Mutating a minibinder against N-acetylneuraminate lyase

The target is N-acetylneuraminate lyase from Streptococcus.

Target sequence: MLKNPRVIGVKNSSMPVQDIQTFVSLGGEDHIVFNGPDEQFLGGRLMGARAGIGGTYGAMPELFLKLNQLIADKDLETARELQYAINAIIGKLTSAHGNMYGVIKEVLKINEGLTIGSVRSPLTPVTEEDRPVVEAAAALIRETKERFL

Starting binder sequence: GYYVEIIRDPDTGISFPLYVKDEETGEVLQQFFAIFDQPVTVSNVRTETDDDGRITDVEMEVDGIPVELELRYNN

Co-folded model of the target and the binder:
């Protein structure tokens, strides 16, 4: 019976917005649904997800916080434009050969001056082959911040 | 092994960086963020890992409501 409600959250690009709507509808107030795919943060929140979780937030947390604010303020035209811009950034980040966390660290090094120690990991390393993509993503993040922040 | 730290951002109260760290070195292996629609309290954080040591599931309570997140990574 539903006396012990279950909370379902999925962090991954495989959970479309209609699944979020379904989980929210079935769960009601006793559930917190998370939006997993970073590229659909706006859609997930509009369908009732009360949170988002994502890795690419780490490259540009201010942009996702701004998007969250625009949704709360019901400025949906601007929210859509920002989501499109975020998705362009994510497209750059995901086009790298190296692992996503490594790519994000390199972007933060460029944009924020952060130096995070080397990672001994089974993940694919970030190499010089990725440098043009890393620099492009870093630049696009800076440009997007100028447009929306 | 690995462990998770979840830290409340004191400036916003809605942003929670989540770090996956190496237990022996303290080195950050992965980072995620959770962003909520309103301020919340997060407690009782627990994790599961795969054979490679990646965090695959994070369980916690958000304002006392149980939450289970399945984390999947693009390789």
């Amino acid at each position: 019976m539903l006396k012990n409600p279950r909370v379902i959250g999925v962090k991954n690009s495989s959970m479309p917005v209609q699944d979020i709507q379904t989980f929210v509808s079935l769960g009601g107030e006793d559930h917190i649904v998370f939006n997993g795919p970073d590229e659909q943060f706006l859609g997930g929140r509009l369908m009732g997800a009360r949170a988002g979780i994502g890795g690419t937030y780490g490259a540009m947390p201010e942009l996702f916080l701004k998007l969250n604010q625009l949704i709360a303020d019901k400025d949906l035209e601007t929210a859509r434009e920002l989501q499109y811009a975020i998705n362009a950034i994510i497209g750059k980040l995901t086009s790298a050969h190296g692992n996503m966390y490594g790519v994000i660290k390199e972007v933060l090094k460029i944009n924020e001056g952060l130096t995070i120690g080397s990672v001994r990991s089974p993940l694919t390393p970030v190499t010089e082959e990725d440098r043009p993509v890393v620099e492009a993503a870093a630049a696009l993040i800076r440009e997007t911040k100028e447009r929306f922040l | 092994g690995y462990y998770v730290e979840i830290i409340r951002d004191p400036d916003t109260g809605i942003s929670f960086p989540l770090y996956v760290k190496d237990e022996e070195t303290g080195e950050v292996l992965q980072q995620f963020f959770a962003i909520f629609d309103q301020p919340v309290t997060v407690s009782n954080v627990r994790t599961e890992t795969d054979d490679d040591g990646r965090i695959t599931d994070v369980e916690m309570e958000v304002d006392g409501i149980p939450v289970e997140l399945e984390l999947r990574y693009n390789n």

All structures and binding outcomes described here are computed predictions, not measurements.

The first variant makes Q30M and F33S in the binder's third strand. Q30 grazes target Y101 and L123, while F33 rests against target Y57 and G58 and shares a backbone hydrogen bond with target G54. Placed in the starting design, which is the current lead, the mutations are predicted to leave binding about where it was, and are not kept. The pose shifts, but serine retains the Y57 contact and the hydrogen bond, which needs no particular side chain.

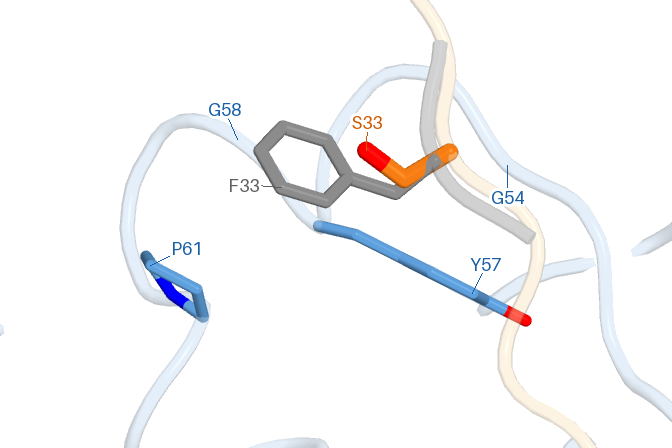
Binder F33S beside target G54, Y57, G58 and P61, with the old side chain gray, the new one orange and the target residues blue. The close-ups each come from a single predicted structure, whose polar contacts are dashed; some don't hold up in repeat predictions, and the text doesn't count them.

The next variant combines I6A, E27R and F33V. Binder I6, in the first strand, has no stable target contact, and loop residue E27 hydrogen-bonds to the backbone of target V119. The combination is predicted to be a wash. Arginine lies against target R120 instead, and valine keeps target G54 and Y57, again suggesting that binder position 33 can do without a ring.

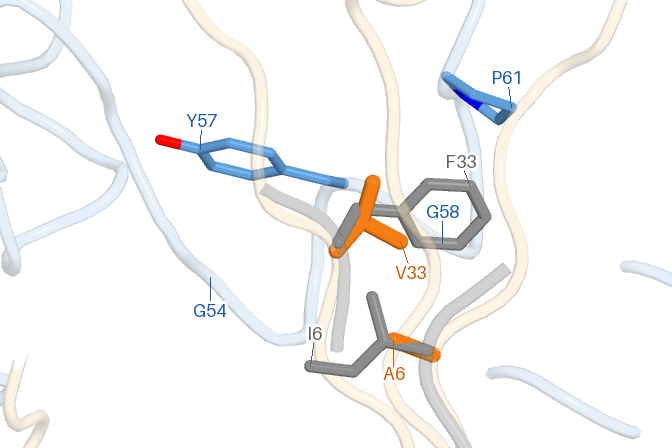
Binder F33V and I6A, with target G54, Y57, G58 and P61.

F36L and L71F alter the third and sixth strands. Binder F36 lies against target F34 and A51, and binder L71 against target K11. The resulting binder is a predicted hit comparable to the current lead. Leucine loses target F34 while the new phenylalanine adds target I53, so the two changes may offset each other.

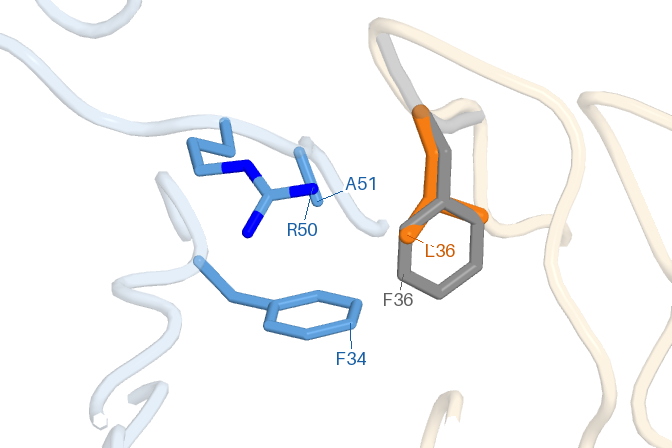
Binder F36L beside target F34, R50 and A51.

F36L is now paired with L69V, which shortens a sixth-strand residue touching target G9 and F34. In the current lead, this pair shifts predicted binding unfavorably. Valine meets target V10 and I53, and binder I14 loses target L65. Neither mutated residue now covers the ring of target F34, a plausible source of the cost.

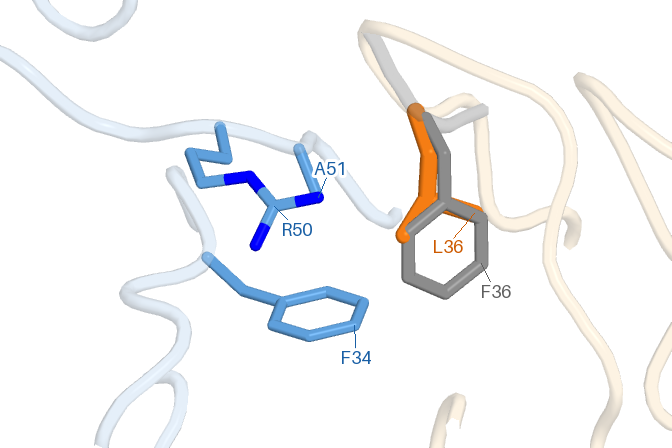
Binder F36L with target F34, R50 and A51.

E70L and R72Y sit at the end of the sixth strand and just beyond it. Binder E70 pairs its backbone with target K11, and binder R72 touches target N12. For predicted binding, they are likely a wash. The backbone bond moves to target G9 and tyrosine still meets N12, so neither original charge appears essential.

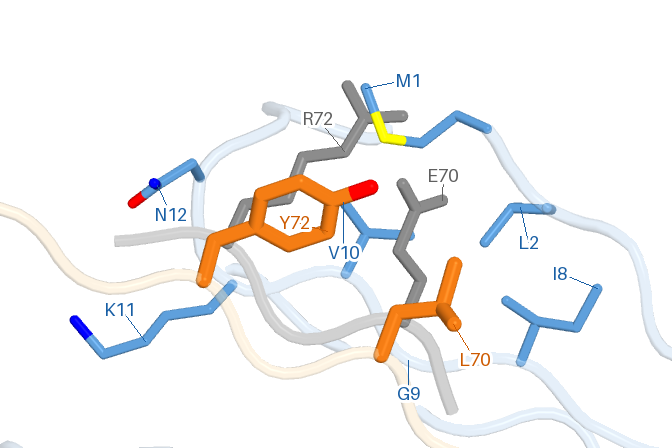
Binder R72Y and E70L near target G9, V10, K11 and N12.

I14M and L71V change the binder loop residue on target L65 and the strand residue on target K11. This binder is a weaker predicted hit than the current lead. Methionine keeps L65, but valine makes no lasting contact. Binder I35 also loses target L65 and N68, although binder D37 gains target R45. Thinner packing may be responsible, but neither mutation is tested alone.

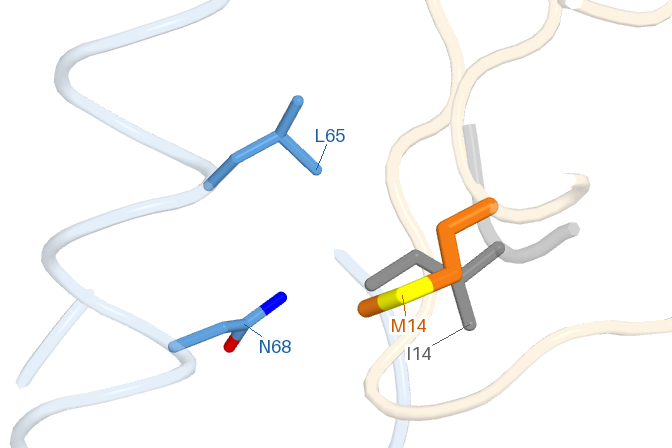
Binder I14M beside target L65 and N68.

I14W and S15F place two aromatic residues where the binder's loop enters its second strand. I14 rests on target L65, which S15 only brushes. Introduced into the current lead, they are expected to weaken binding. Phenylalanine reaches target Y57, P61 and L65, and binder E27 gains a salt bridge to target R120, but tryptophan leaves L65 and merely skims target N68. Two adjacent rings may be too bulky here.

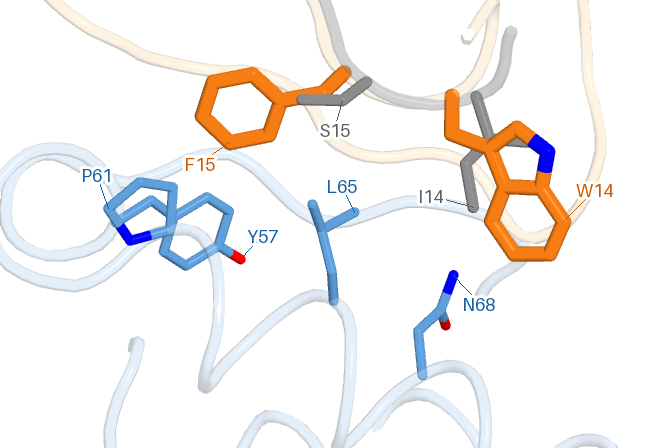
Binder S15F and I14W with target Y57, P61, L65 and N68.

I14T and L71E put polar side chains in place of the nonpolar ones on target L65 and K11. The prediction is a large setback. Glutamate forms a salt bridge with K11, but threonine loses its hold, the pose shifts, and binder I65 leaves target I32. A new charge pair apparently cannot make up for the lost hydrophobic packing.

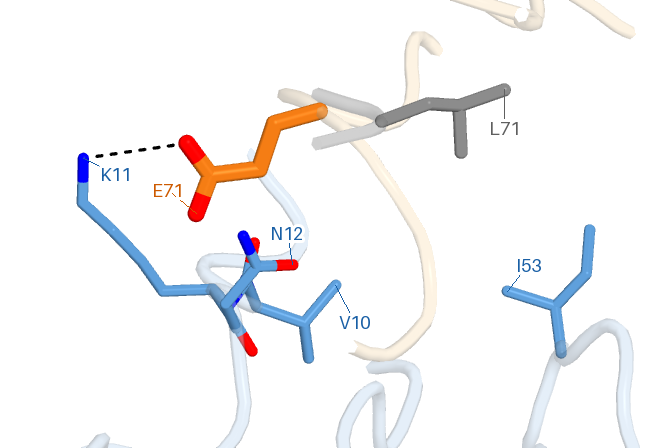
Binder L71E beside target V10, K11, N12 and I53.

Q30M returns, this time with T47S. Binder Q30 lightly touches target Y101 and L123, and T47, in the binder's fourth strand, has no regular partner on the target. This binder is a stronger predicted hit and becomes the current lead. Neither position changes its contacts, so the local picture does not explain the gain. Binder E27 acquires a salt bridge to target R120, although that bridge also appeared in the weaker I14W and S15F variant.

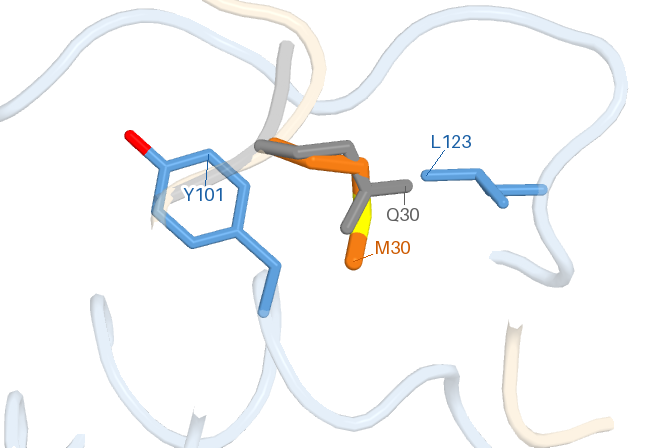
Binder Q30M beside target Y101 and L123.

L29V, F33M and Q38R run along the third strand into the following loop. Binder L29 contacts target L123, F33 covers target Y57 and G58, and Q38 brushes target R50. Together they shift predicted binding favorably, and all three join the current lead. Methionine keeps target G54 and Y57 and trades G58 for P61, perhaps because a flexible chain follows this surface well. Valine only grazes target Y101 and L123, and arginine brings a like charge near R50. The credit belongs to the set, since no member is isolated.

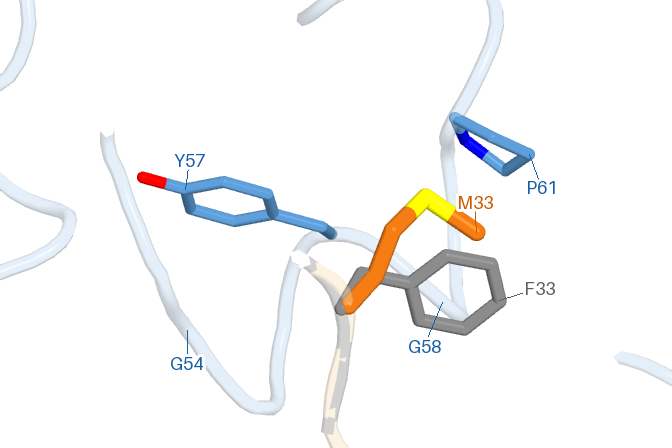
Binder F33M beside target G54, Y57, G58 and P61.

Y2F changes a first-strand residue with no stable target contact, and T12N a loop residue just within reach of target L65. The pair is likely a setback for predicted binding. Asparagine makes no lasting contact, and nearby binder I14 loses L65, suggesting that the loop has been disturbed.

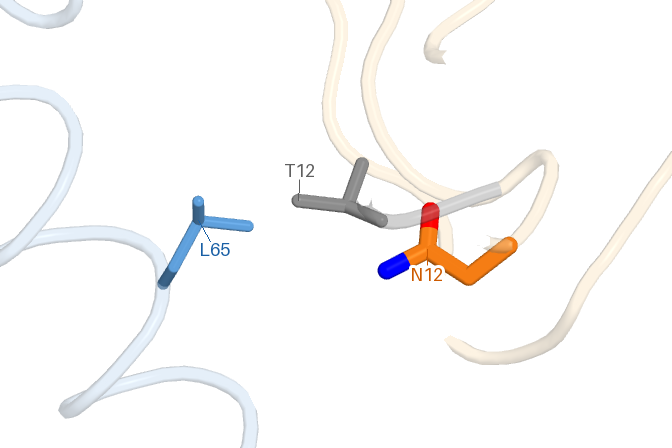
Binder T12N with target L65.

T56V and R72S come next. Binder T56, in the fifth strand, has no persistent target contact, while R72 now leans on target V10. The binder carrying both is a stronger predicted hit and takes over as the current lead. Serine only brushes target S13, but binder L71 gains target I53, and binder Y73 gains target M100 and Y101. A smaller residue at 72 may let its neighbors settle, though T56V could also contribute.

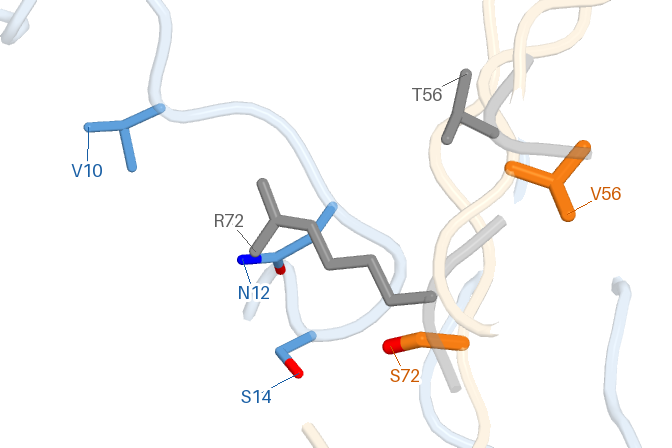
Binder R72S and T56V, with target V10, N12 and S14.

V28I enlarges a loop residue on target Y101, and M33Q replaces the methionine on target Y57 and P61. Placed in the current lead, they shift computed binding unfavorably. Isoleucine keeps Y101, and glutamine keeps Y57 and the backbone bond but loses P61. That loss may matter, since the earlier residues at binder position 33 also lacked P61, but the added bulk at 28 cannot be excluded.

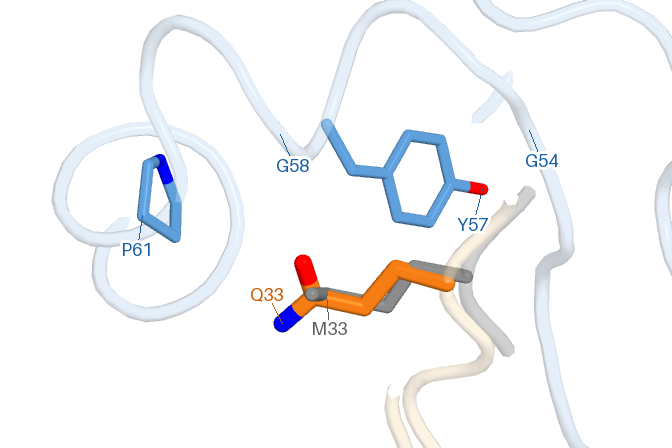
Binder M33Q beside target G54, Y57, G58 and P61.

Another variant combines P10E, F32Y and E59F. Binder F32, in the third strand, now lies on target I53 and G54, whereas loop residue P10 and fifth-strand E59 make no regular target contact. The combination is a predicted setback. Tyrosine keeps both contacts, but binder A34 and L71 lose I53 and binder I14 loses target L65. New contacts from binder L18 to target I53 and binder M30 to target Y101 apparently do not compensate.

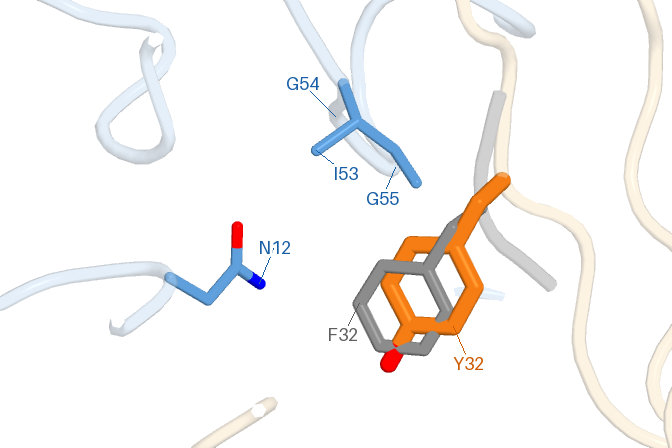
Binder F32Y beside target N12, I53, G54 and G55.

I7V and G13K alter the first strand and the loop after it, at positions without stable target contacts. This binder is a far weaker predicted hit than the current lead. Neither new residue engages the target, yet binder I14, L71 and Y73 lose target L65, I53 and M100, respectively, while binder L18 and M33 pick up I53 and L65. Glycine allows backbone shapes that lysine disfavors, so the loop may be strained.

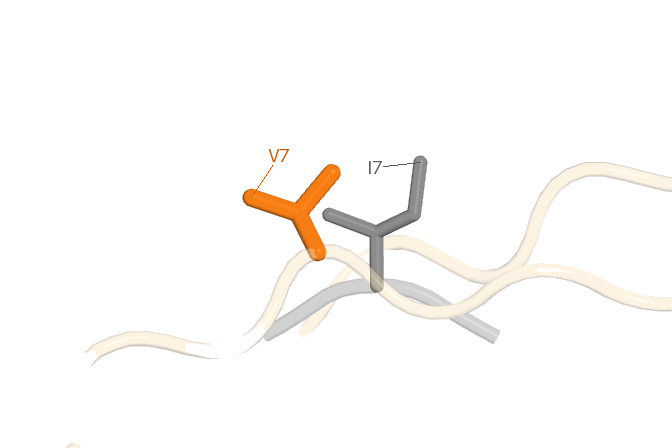
Binder I7V, with no target residue close enough to show.

I7V and F32Y are then combined, pairing the noncontacting first-strand position with the ring on target I53 and G54. In the current lead, they leave predicted binding about where it was. Valine stays off the target and tyrosine preserves both contacts. This tolerance points to G13K, and to P10E or E59F, as the likelier causes of the two preceding losses.

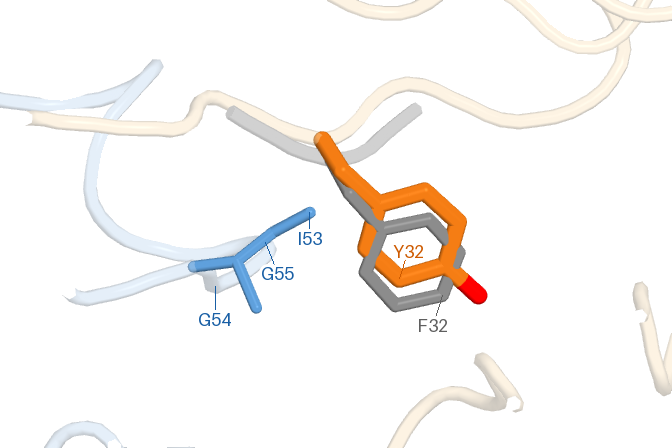
Binder F32Y beside target I53, G54 and G55.

F32Y is next joined by P17N, at a second-strand proline with no lasting target contact. The pair is expected to be a wash. Tyrosine holds its contacts and asparagine adds none. Binder I14, L71 and Y73 again lose target L65, I53 and M100 as binder M33 gains L65, so those losses alone cannot explain the large drop with I7V and G13K.

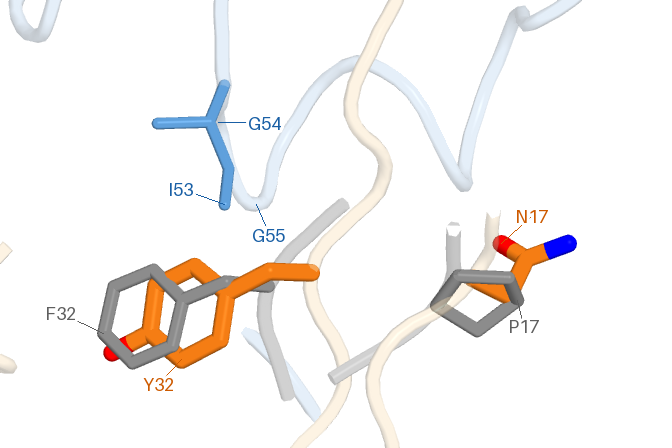
Binder F32Y and P17N, with target I53, G54 and G55.

V20I changes a second-strand residue without a regular target partner, and R54G a binder loop residue that skims target L123. The result is a far weaker predicted hit than the current lead. Neither new residue holds the target, and the pose shifts. Binder V28 and Q31 leave target Y101 and binder I14 leaves target L65, despite new contacts from binder M30, M33 and V67. A looser loop or a more crowded strand could be responsible.

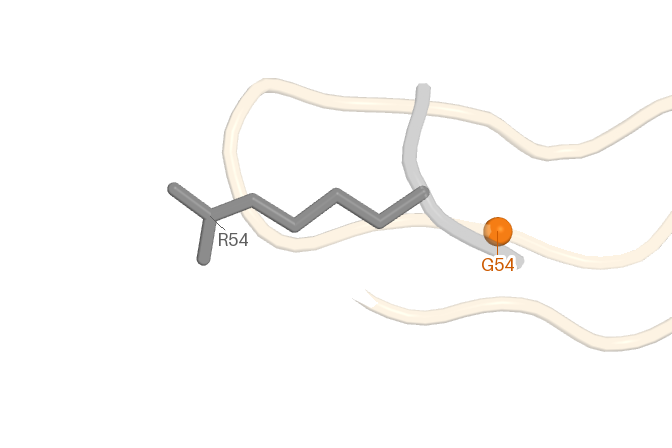
Binder R54G, with the old binder laid onto the new pose and no target residue in range.

V28L, A34N and D52N are made together. Binder V28 sits on target Y101, third-strand A34 sits on target I53, and loop residue D52 has no stable contact. The prediction is a large setback. Leucine turns to target I116, and although binder M30 gains Y101, binder L71 loses I53 and binder Y73 loses target M100 and Y101. Binder N34 still touches I53, where its larger, polar side chain may fit poorly, but the three effects cannot be separated.

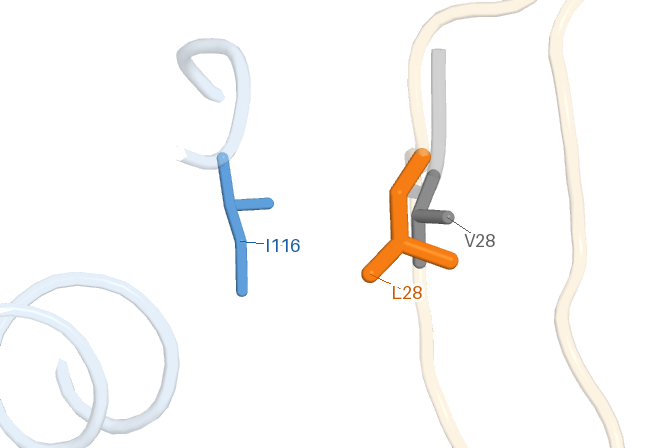
Binder V28L beside target I116, with the old binder laid onto the new pose.

The best design is therefore the lead carrying L29V, Q30M, F33M, Q38R, T47S, T56V and R72S. It is predicted to bind far better than the start, with a confidently modelled interface.

Final binder sequence: GYYVEIIRDPDTGISFPLYVKDEETGEVVMQFMAIFDRPVTVSNVRSETDDDGRIVDVEMEVDGIPVELELSYNN

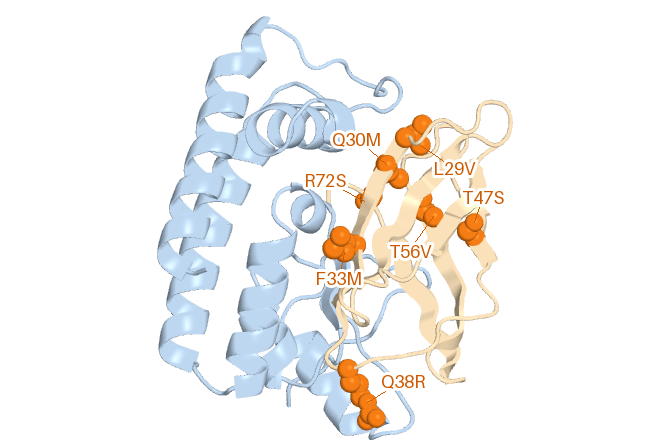
The final complex, with the target pale blue, the binder pale orange and the side chains that differ from the start as orange spheres.

For this target, the predictions favor a strand that pairs with the target's backbone and is flanked by nonpolar packing. Binder M33, I35 and D37 hydrogen-bond to the backbone of target G54, G52 and R50, and the acidic D37 adds a salt bridge to R50. Binder position 33 accepts several side chains, with methionine reaching target Y57 and P61 in the best design. Binder I35 fits against target Y57, F64, L65 and N68.

Around that strand, the predictions favor covering target F34 with binder F36, M60, V67 and L69, and target I32 with binder V62 and I65. Target I53 is met by an aromatic ring at binder position 32, a small alanine at 34 and a sizable hydrophobic residue at 71. Binder V28, Q31 and Y73 gather around target Y101, and the aliphatic binder I14 rests on target L65.

The predictions disfavor variants that shorten binder position 69 or 71, put a charge at 71, enlarge 28, make 34 polar, or rework the loop at 12 to 14, although each of these changes came with others. Even binder residues with little or no target contact, such as G13, V20 and R54, are best left alone, since they may hold the interface in shape.